User: How does a small protein hold on to a surface that mixes charge with grease? The target is a bacterial corrinoid adenosyltransferase, an enzyme that transfers an adenosyl group onto vitamin B12-type cofactors. The site on its helices has arginines (R127, R131, R135, R156, R166) set among acids (E95, D99, D159). Beside them, loops offer greasy side chains: L108, F111, W179 and L180. A binder has to match the charges and also cover the grease. Here are the two chains.
Target sequence: MPKLYTGAGDRGETSLFGGGTVDKTDPRVEAFGVVDELNSAIGVARSFIEDEESSLLLSTVQNRLFNLGAELATESEKASALPARISAEDVSWIEAKIDSFGSQLPPLKGFIIPGGTRASSLVQLARAICRRAERAVVALKPEVRSSEQLVPYLNRLSDLLFVLARYINFRARQSDERWLKDKPD
Starting binder sequence: MTLEELKEELKKALKELAKDFGDDEDIEEVIDFIDEIEDLEELKELGLFLGDNLNVDSSDVGKEKYEKKDEFQKSFYDIVDEIAEELAEES

Computed backbone of the complex, before any changes:
Amino acid sequence: MPKLYTGAGDRGETSLFGGGTVDKTDPRVEAFGVVDELNSAIGVARSFIEDEESSLLLSTVQNRLFNLGAELATESEKASALPARISAEDVSWIEAKIDSFGSQLPPLKGFIIPGGTRASSLVQLARAICRRAERAVVALKPEVRSSEQLVPYLNRLSDLLFVLARYINFRARQSDERWLKDKPD
Amino acid sequence: MTLEELKEELKKALKELAKDFGDDEDIEEVIDFIDEIEDLEELKELGLFLGDNLNVDSSDVGKEKYEKKDEFQKSFYDIVDEIAEELAEES
Repeated sequence: MPKLYTGAGDRGETSLFGGGTVDKTDPRVEAFGVVDELNSAIGVARSFIEDEESSLLLSTVQNRLFNLGAELATESEKASALPARISAEDVSWIEAKIDSFGSQLPPLKGFIIPGGTRASSLVQLARAICRRAERAVVALKPEVRSSEQLVPYLNRLSDLLFVLARYINFRARQSDERWLKDKPD
Repeated sequence: MTLEELKEELKKALKELAKDFGDDEDIEEVIDFIDEIEDLEELKELGLFLGDNLNVDSSDVGKEKYEKKDEFQKSFYDIVDEIAEELAEES
């Protein structure tokens, strides 16, 4: 997300699209920063992904995350005019991808430890950042909640990243490691 | 609320999770682990971990699975918020 240099950053402030200036500790600035970090982490993970379908899927996600970031960086009154806002169709698209990749995986109940291949490990890192991005967006005031699909999108994206990480390991014949193993019987 | 009362709230949320997703020995082990927690900060960290790592069985189909996951996540985060309020009152 582009941010024009104004000198305000030297005083702990940053600019919003629409002309407002806010403190760098403003929850919107935090949320935008975590979404930007998430997008970068997905880019890193993609650099280790060999599967074309998985890479293309994440490319689509990265493009939508730019739009999500623009919504966060835009004053609420002006956000409704943005083209390509995050929509319910975007959430449904993620849900369809979860189902498509997940139907190829063995059932999993319980908790697993992130890891395996480098690509899977990095997708899991992106998943964790996605969870933090969601919490940062949830912390925003009600007027920002007029972006009804941002939280659902990030929530489903973390599910997609989880399934994708499992899919990558599954295709590489790498086992998922379970958390909290029992004692020997 | 006391540490023990908040532990019981977290255990209750986990037991409800087990009902909807079948018997899961890993969930029962987490319930037993809660008894070993000695302070509110540790309990808060466990609650955050559970909420952040709750995952739907991806072999399930339909929108209902996401709604149930969302409800369980909210339960864990609500308990985390209660713990955080108690920690703030202790300061």

Model: The starting binder splits the work. Its helix 2 and helix 3 put V30, L46, F49 and L50 against the greasy loops, while D52, K65, K69 and D70 pair with charges on the target's helices. The structures are models, and whether each swap helps or harms binding is likewise a computed prediction that no experiment has confirmed. Each round tests a change against the working design, which is the best one so far.

User: Start with binder F49 on helix 3, which lies against target F111 and W179. Does F49->L confer improved recognition of the target?

Model: No; recognition is predicted to be unaffected. L49 keeps its contact with target W179 but loses the one with F111, while binder S58 gains a hydrogen bond to target R166. Leucine is smaller and not aromatic, yet still greasy, which may be enough here. The working design keeps F49.

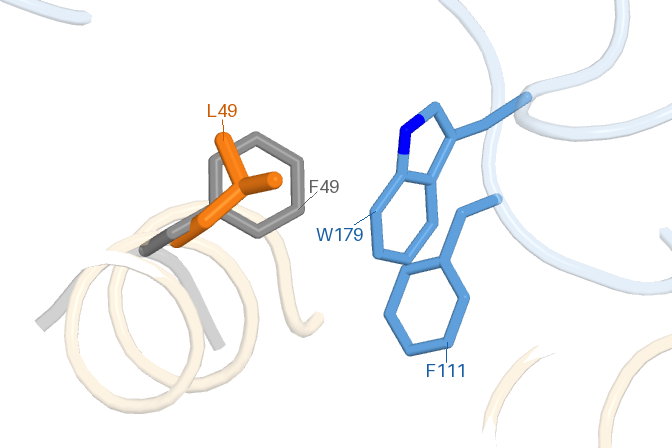
Close-up of F49->L, with the old side chain in gray, the new one in orange, and target F111 and W179 in blue. The close-ups each come from a single predicted structure, whose polar contacts are dashed; the description keeps to bonds found in a majority of the models.

User: Next is binder L46, also on helix 3, which touches target W179. Does L46->V leave the binder binding the target better or worse than the working design?

Model: Neither; binding is predicted to be about equal. V46 is shorter and has no lasting contact with the target. Elsewhere, binder Y66 gains a hydrogen bond to the backbone of target E95. The leucine's touch on W179 seems to count for little by itself. L46 stays.

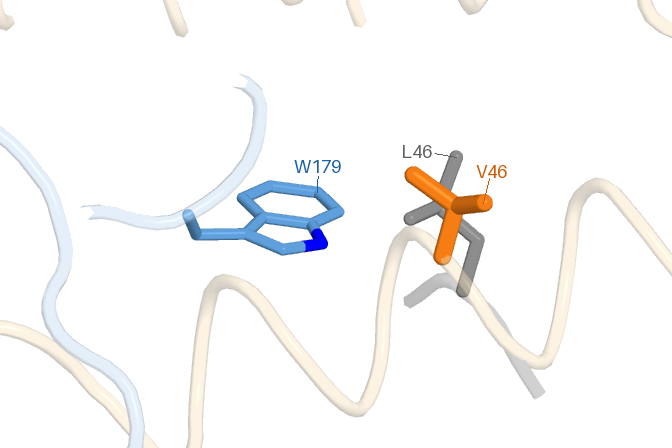
Close-up of L46->V beside target W179.

User: Binder D24 sits in a loop and makes no lasting contact with the target. Does D24->E leave binding unchanged?

Model: Yes, the prediction is no change. E24 doesn't settle against the target either, and it carries the same negative charge, so a flat result is unsurprising. Small shifts appear elsewhere: binder D32 forms a salt bridge with target K183, binder E36 comes near the like-charged D185 of the target, and binder K69 loses some of its contact with target D159. D24 is kept.

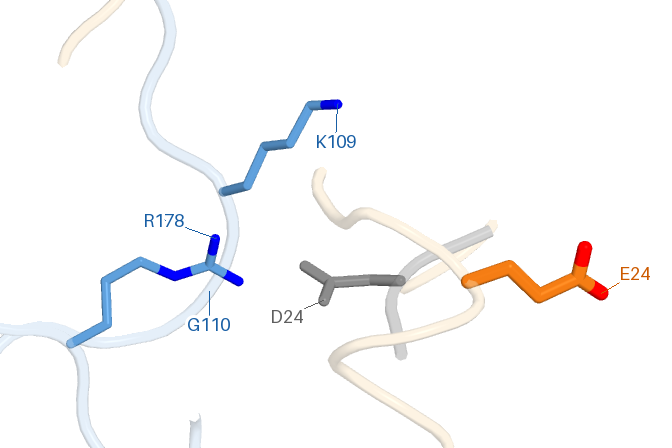
Close-up of D24->E, with target K109, G110 and R178 nearby.

User: Binder D52, on helix 3, forms salt bridges with target R131 and R135, and its backbone hydrogen-bonds to R127. After D52->S, does the binder bind the target more or less avidly?

Model: Less avidly, by prediction. The model gives no trustworthy placement for this variant, so its new contacts can't be read. The likely reason is charge: serine is neutral and can't form salt bridges with the two arginines. D52 stays in the working design.

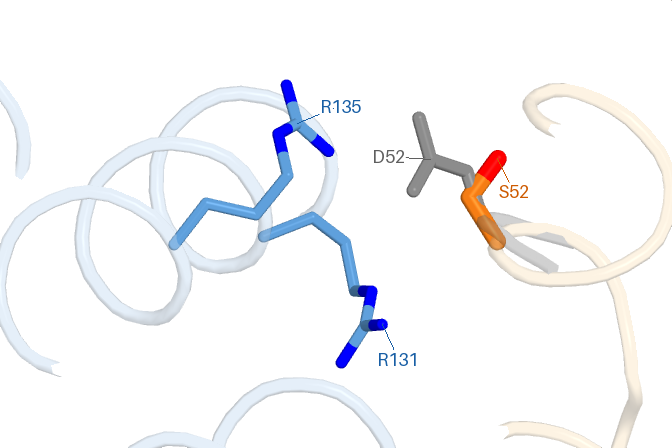
Close-up of D52->S, laid onto the earlier design's pose, with target R131 and R135.

User: Binder F33 is on helix 2, near the greasy loops but without a lasting contact. Would F33->I hurt how this binder sticks to the target?

Model: No, it's predicted to help. I33 now rests against target W179, and binder Y66 gains a hydrogen bond to the backbone of target E95. That same hydrogen bond appeared with L46->V, where binding held level, so the new greasy contact is the likelier contributor. I33 is carried forward.

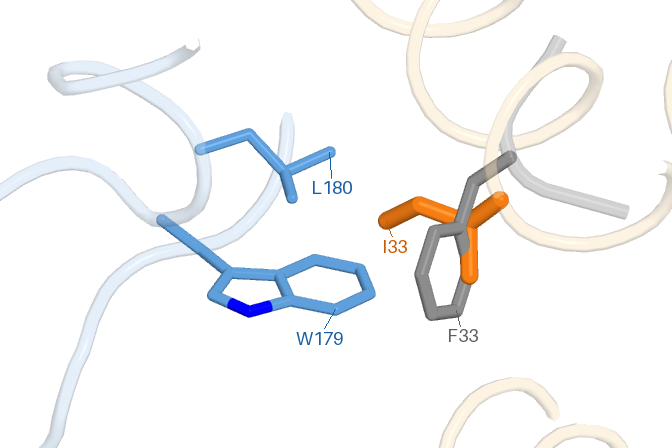
Close-up of F33->I, with target W179 and L180.

User: Now the loop after helix 3. Binder N55 hydrogen-bonds to target R127 and touches F162. If N55->H were the only difference from the working design, would binding remain the same?

Model: Yes, it's expected to remain the same. H55 still touches target F162, now rests against R127 instead of hydrogen-bonding to it, and forms a hydrogen bond to D159. One polar contact seems to have been traded for another. N55 stays.

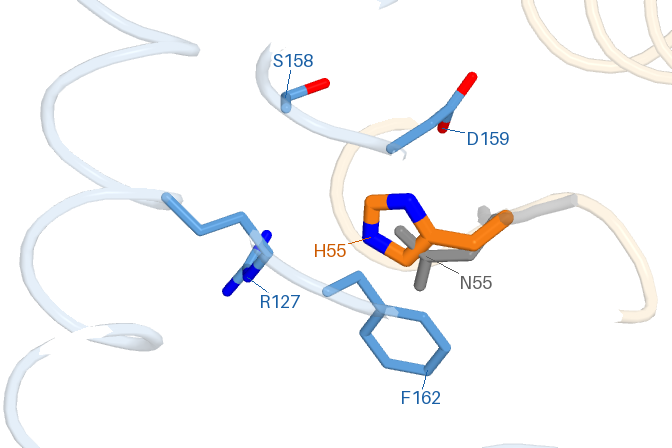
Close-up of N55->H, with target R127, S158, D159 and F162.

User: This round has two swaps at once. Binder V30, on helix 2, only grazes target W179 and L180, and S59, in a loop, has no lasting contact. Does V30->I + S59->F confer improved recognition of the target?

Model: Yes, recognition is predicted to improve. I30 makes fuller contact with target W179 and L180 and adds F111, while F59 still doesn't reach the target. Binder F21 also gains F111, although E29 loses its contact with target K183 and K63 loses its salt bridge with E95. The larger greasy side chain at 30 is a plausible cause, but the swaps were never separated, so neither can claim the credit. Both are carried forward.

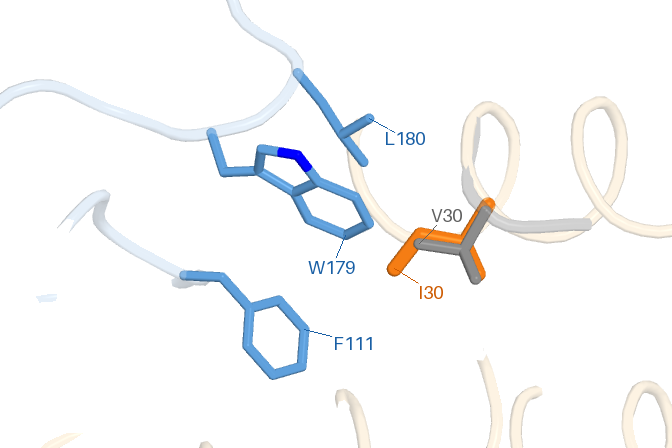
Close-up of V30->I, with target F111, W179 and L180.

User: Binder K65, on helix 4, forms a salt bridge with target D99. Does K65->N leave the binder binding the target better or worse than the working design?

Model: Worse, by prediction. N65 has no lasting contact with the target. Binder D57 gains a touch on target F162 and D70 a hydrogen bond to N155, but L54 loses F111 and Q73 loses its hydrogen bond to N155. Asparagine is neutral, so the charge pairing with D99 is gone, which probably explains much of the drop. K65 is kept.

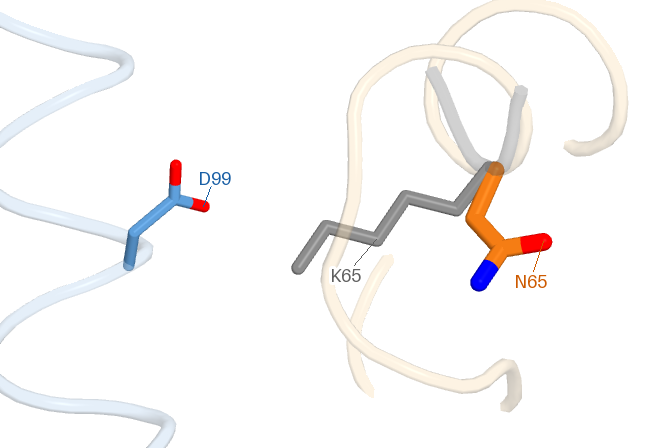
Close-up of K65->N beside target D99.

User: Binder L54, in the loop after helix 3, lies against target F111. Does L54->R leave binding unchanged?

Model: No, binding is predicted to go down, and by a large margin. R54 finds plenty of partners: a salt bridge with target D159 and hydrogen bonds to S158 and the backbone of N155. Binder L46 and N55 also pick up contacts with target W179 and L108. But R54 gives up F111 and sits near R127 and R131, which share its positive charge. That repulsion, with the lost greasy contact, likely outweighs the gains. L54 remains.

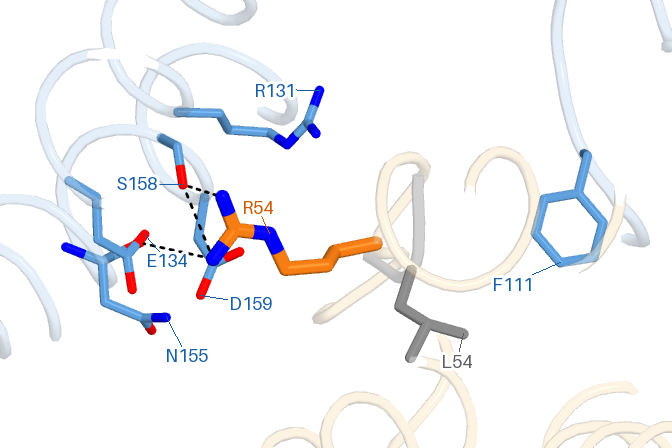
Close-up of L54->R, with target F111, R131, E134, N155, S158 and D159.

User: Binder L50, on helix 3, also rests on target F111. After L50->Y, does the binder bind the target more or less avidly?

Model: Less avidly, according to the prediction. Y50 still touches F111, but binder I30 and L54 both lose their contact with it. Tyrosine is bulkier than leucine, so it may be crowding its neighbors away. The working design keeps L50.

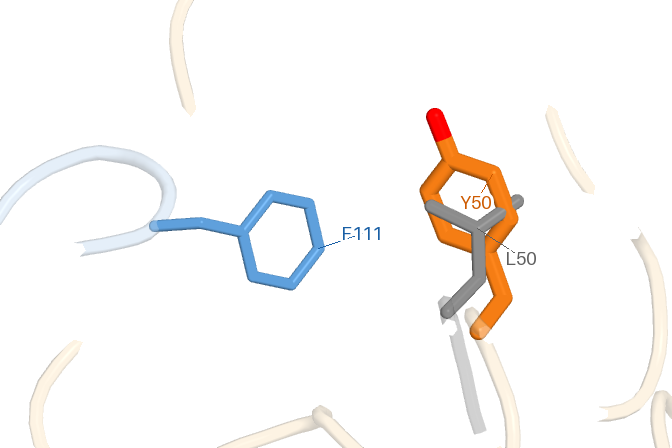
Close-up of L50->Y beside target F111.

User: Binder D26, on helix 2, has a salt bridge with target R178. Would D26->Q hurt how this binder sticks to the target?

Model: No, the prediction is that it helps. Q26 hydrogen-bonds to the backbone of target F111 and W179 and touches G110, F111 and R178. Binder E29 takes up a salt bridge with R178, I33 reaches L180, and D57 reaches L108. There are losses too: F49 leaves F111, D52 drops its salt bridge with R131, and Q73 its hydrogen bond to N155. Glutamine is longer than aspartate and still polar, which probably suits the exposed loop backbone. Q26 is carried forward.

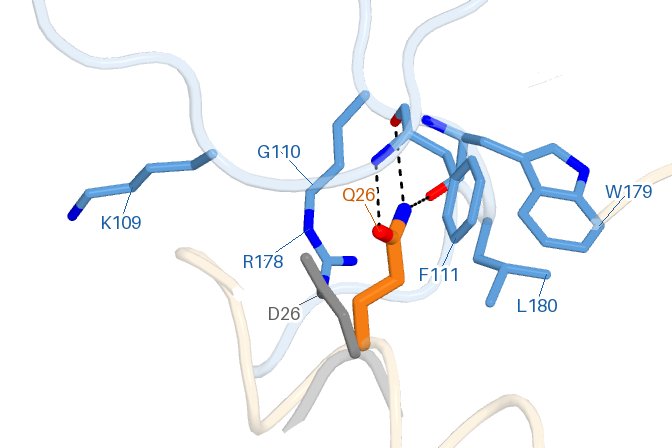
Close-up of D26->Q, with target K109, G110, F111, R178, W179 and L180.

User: Binder D57, in the loop after helix 3, touches target L108 and forms a salt bridge with R166. If D57->E were the only difference from the working design, would binding remain the same?

Model: No, it's predicted to increase. E57 keeps both the L108 contact and the salt bridge with target R166, and adds contacts with F162 and V163. Binder D52 regains its salt bridge with R131, and S58 now touches K109. The likely reason is length: glutamate keeps the charge and reaches further. E57 is carried forward.

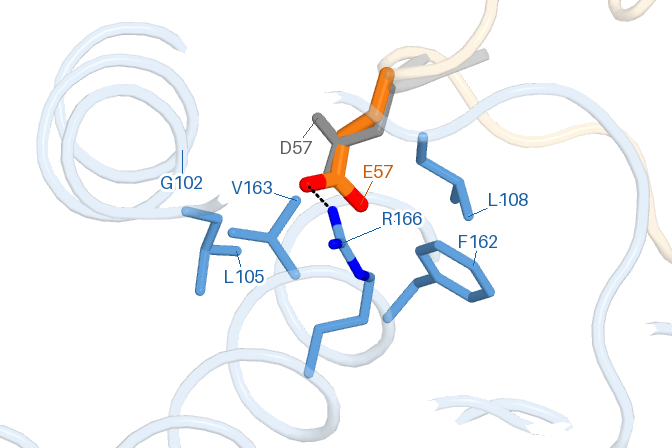
Close-up of D57->E, with target G102, L105, L108, F162, V163 and R166.

User: Binder D60 is in the same loop and has no lasting contact with the target. Does D60->S confer improved recognition of the target?

Model: No, recognition is predicted to worsen. S60 doesn't touch the target either. Binder S58 loses its contact with target K109 and its hydrogen bond to the backbone of G110, and I30 loses L180. Against that, D23 gains K109, N55 gains L108, and Q73 gains a hydrogen bond to N155. These mixed changes don't clearly explain the drop. D60 stays.

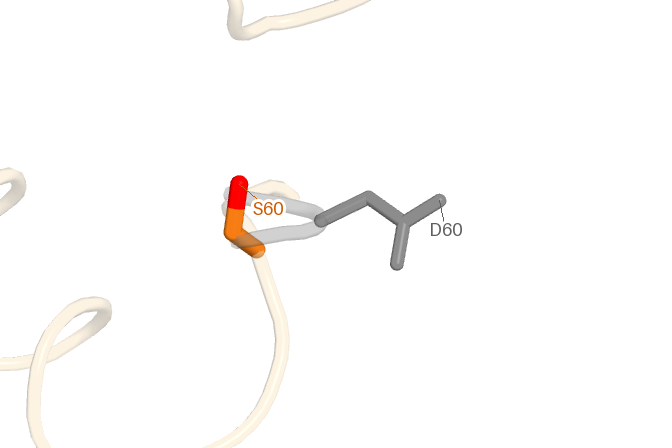
Close-up of D60->S, where no target residue is close enough to be drawn.

User: Binder V56, again in that loop, lies against target D159. Does V56->A leave the binder binding the target better or worse than the working design?

Model: Worse, by prediction. A56 meets D159 only through a hydrogen bond from its own backbone. Binder G22 and D23 gain backbone hydrogen bonds with target K109, and D23 touches it as well. Meanwhile I30 loses L180, and N55 and S58 lose hydrogen bonds to the backbone of G110 and L108. Alanine's small side chain offers less surface, which may loosen the loop's fit. V56 is kept.

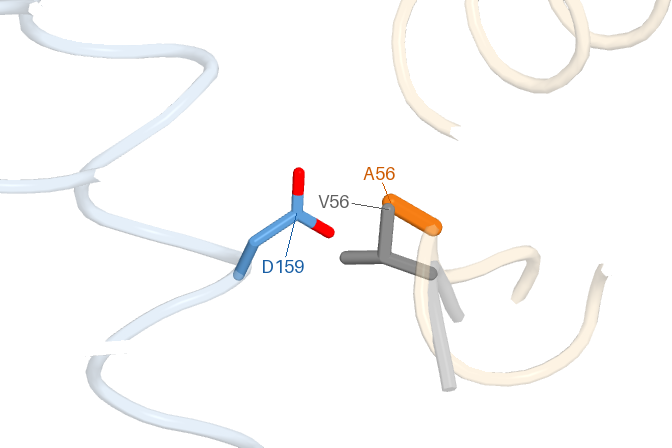
Close-up of V56->A beside target D159.

User: Back to binder L50 and its contact with target F111. Does L50->I leave binding unchanged?

Model: No, binding is predicted to go down. I50 only grazes F111. Binder Q73 gains a hydrogen bond to target N155, but D70 loses one to the same residue, I30 loses L180, and S58 loses its hydrogen bond to the backbone of L108. Isoleucine is as greasy as leucine but shaped differently, so shape probably matters here. L50 stays.

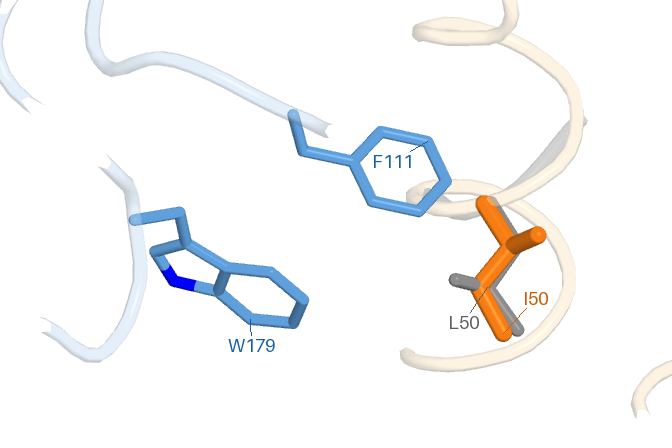
Close-up of L50->I, with target F111 and W179.

User: Which design is the overall best, then?

Model: It's the working design as it stands after D57->E. It carries F33->I, V30->I, S59->F, D26->Q and D57->E, and is predicted to bind far better than the start.
Final binder sequence: MTLEELKEELKKALKELAKDFGDDEQIEEIIDIIDEIEDLEELKELGLFLGDNLNVESFDVGKEKYEKKDEFQKSFYDIVDEIAEELAEES

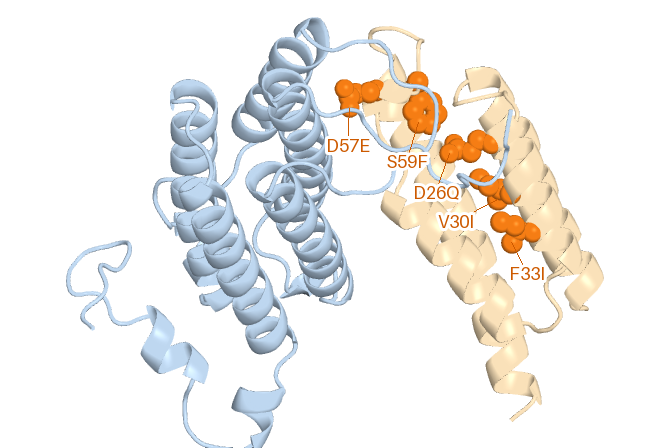
The whole final complex, with the target in pale blue, the binder in pale orange, and the side chains that differ from the start as orange spheres.

User: So what does this target want from a binder?

Model: The predictions favor three things.

First, cover the greasy loops with side chains that fit. Leucine at binder 50 and 54 suits target F111; both tyrosine and isoleucine fell short at 50, so grease alone isn't enough. Isoleucine at 33 beats phenylalanine. Isoleucine at 30 looks useful near F111, W179 and L180, but it arrived together with S59->F, so its own share is unknown.

Second, match the charges. An acid at 52 answers target R131 and R135, a lysine at 65 answers D99, and at 57 the longer glutamate serves R166 better than aspartate does.

Third, use polar reach on the exposed loop backbone, as glutamine does at 26.

What to avoid is a positive charge at 54, close to R127 and R131, or a neutral residue where a salt bridge is doing work, as at 52 and 65. Trimming V56 to alanine is also disfavored, and D60 is best left alone, though the contacts don't say why. Positions 24, 46, 49 and 55 tolerated the single swap tried at each. Y66, K69, D70 and Y77 on helix 4 also make modelled polar contacts with the target, but no swap tested them, so their importance remains open.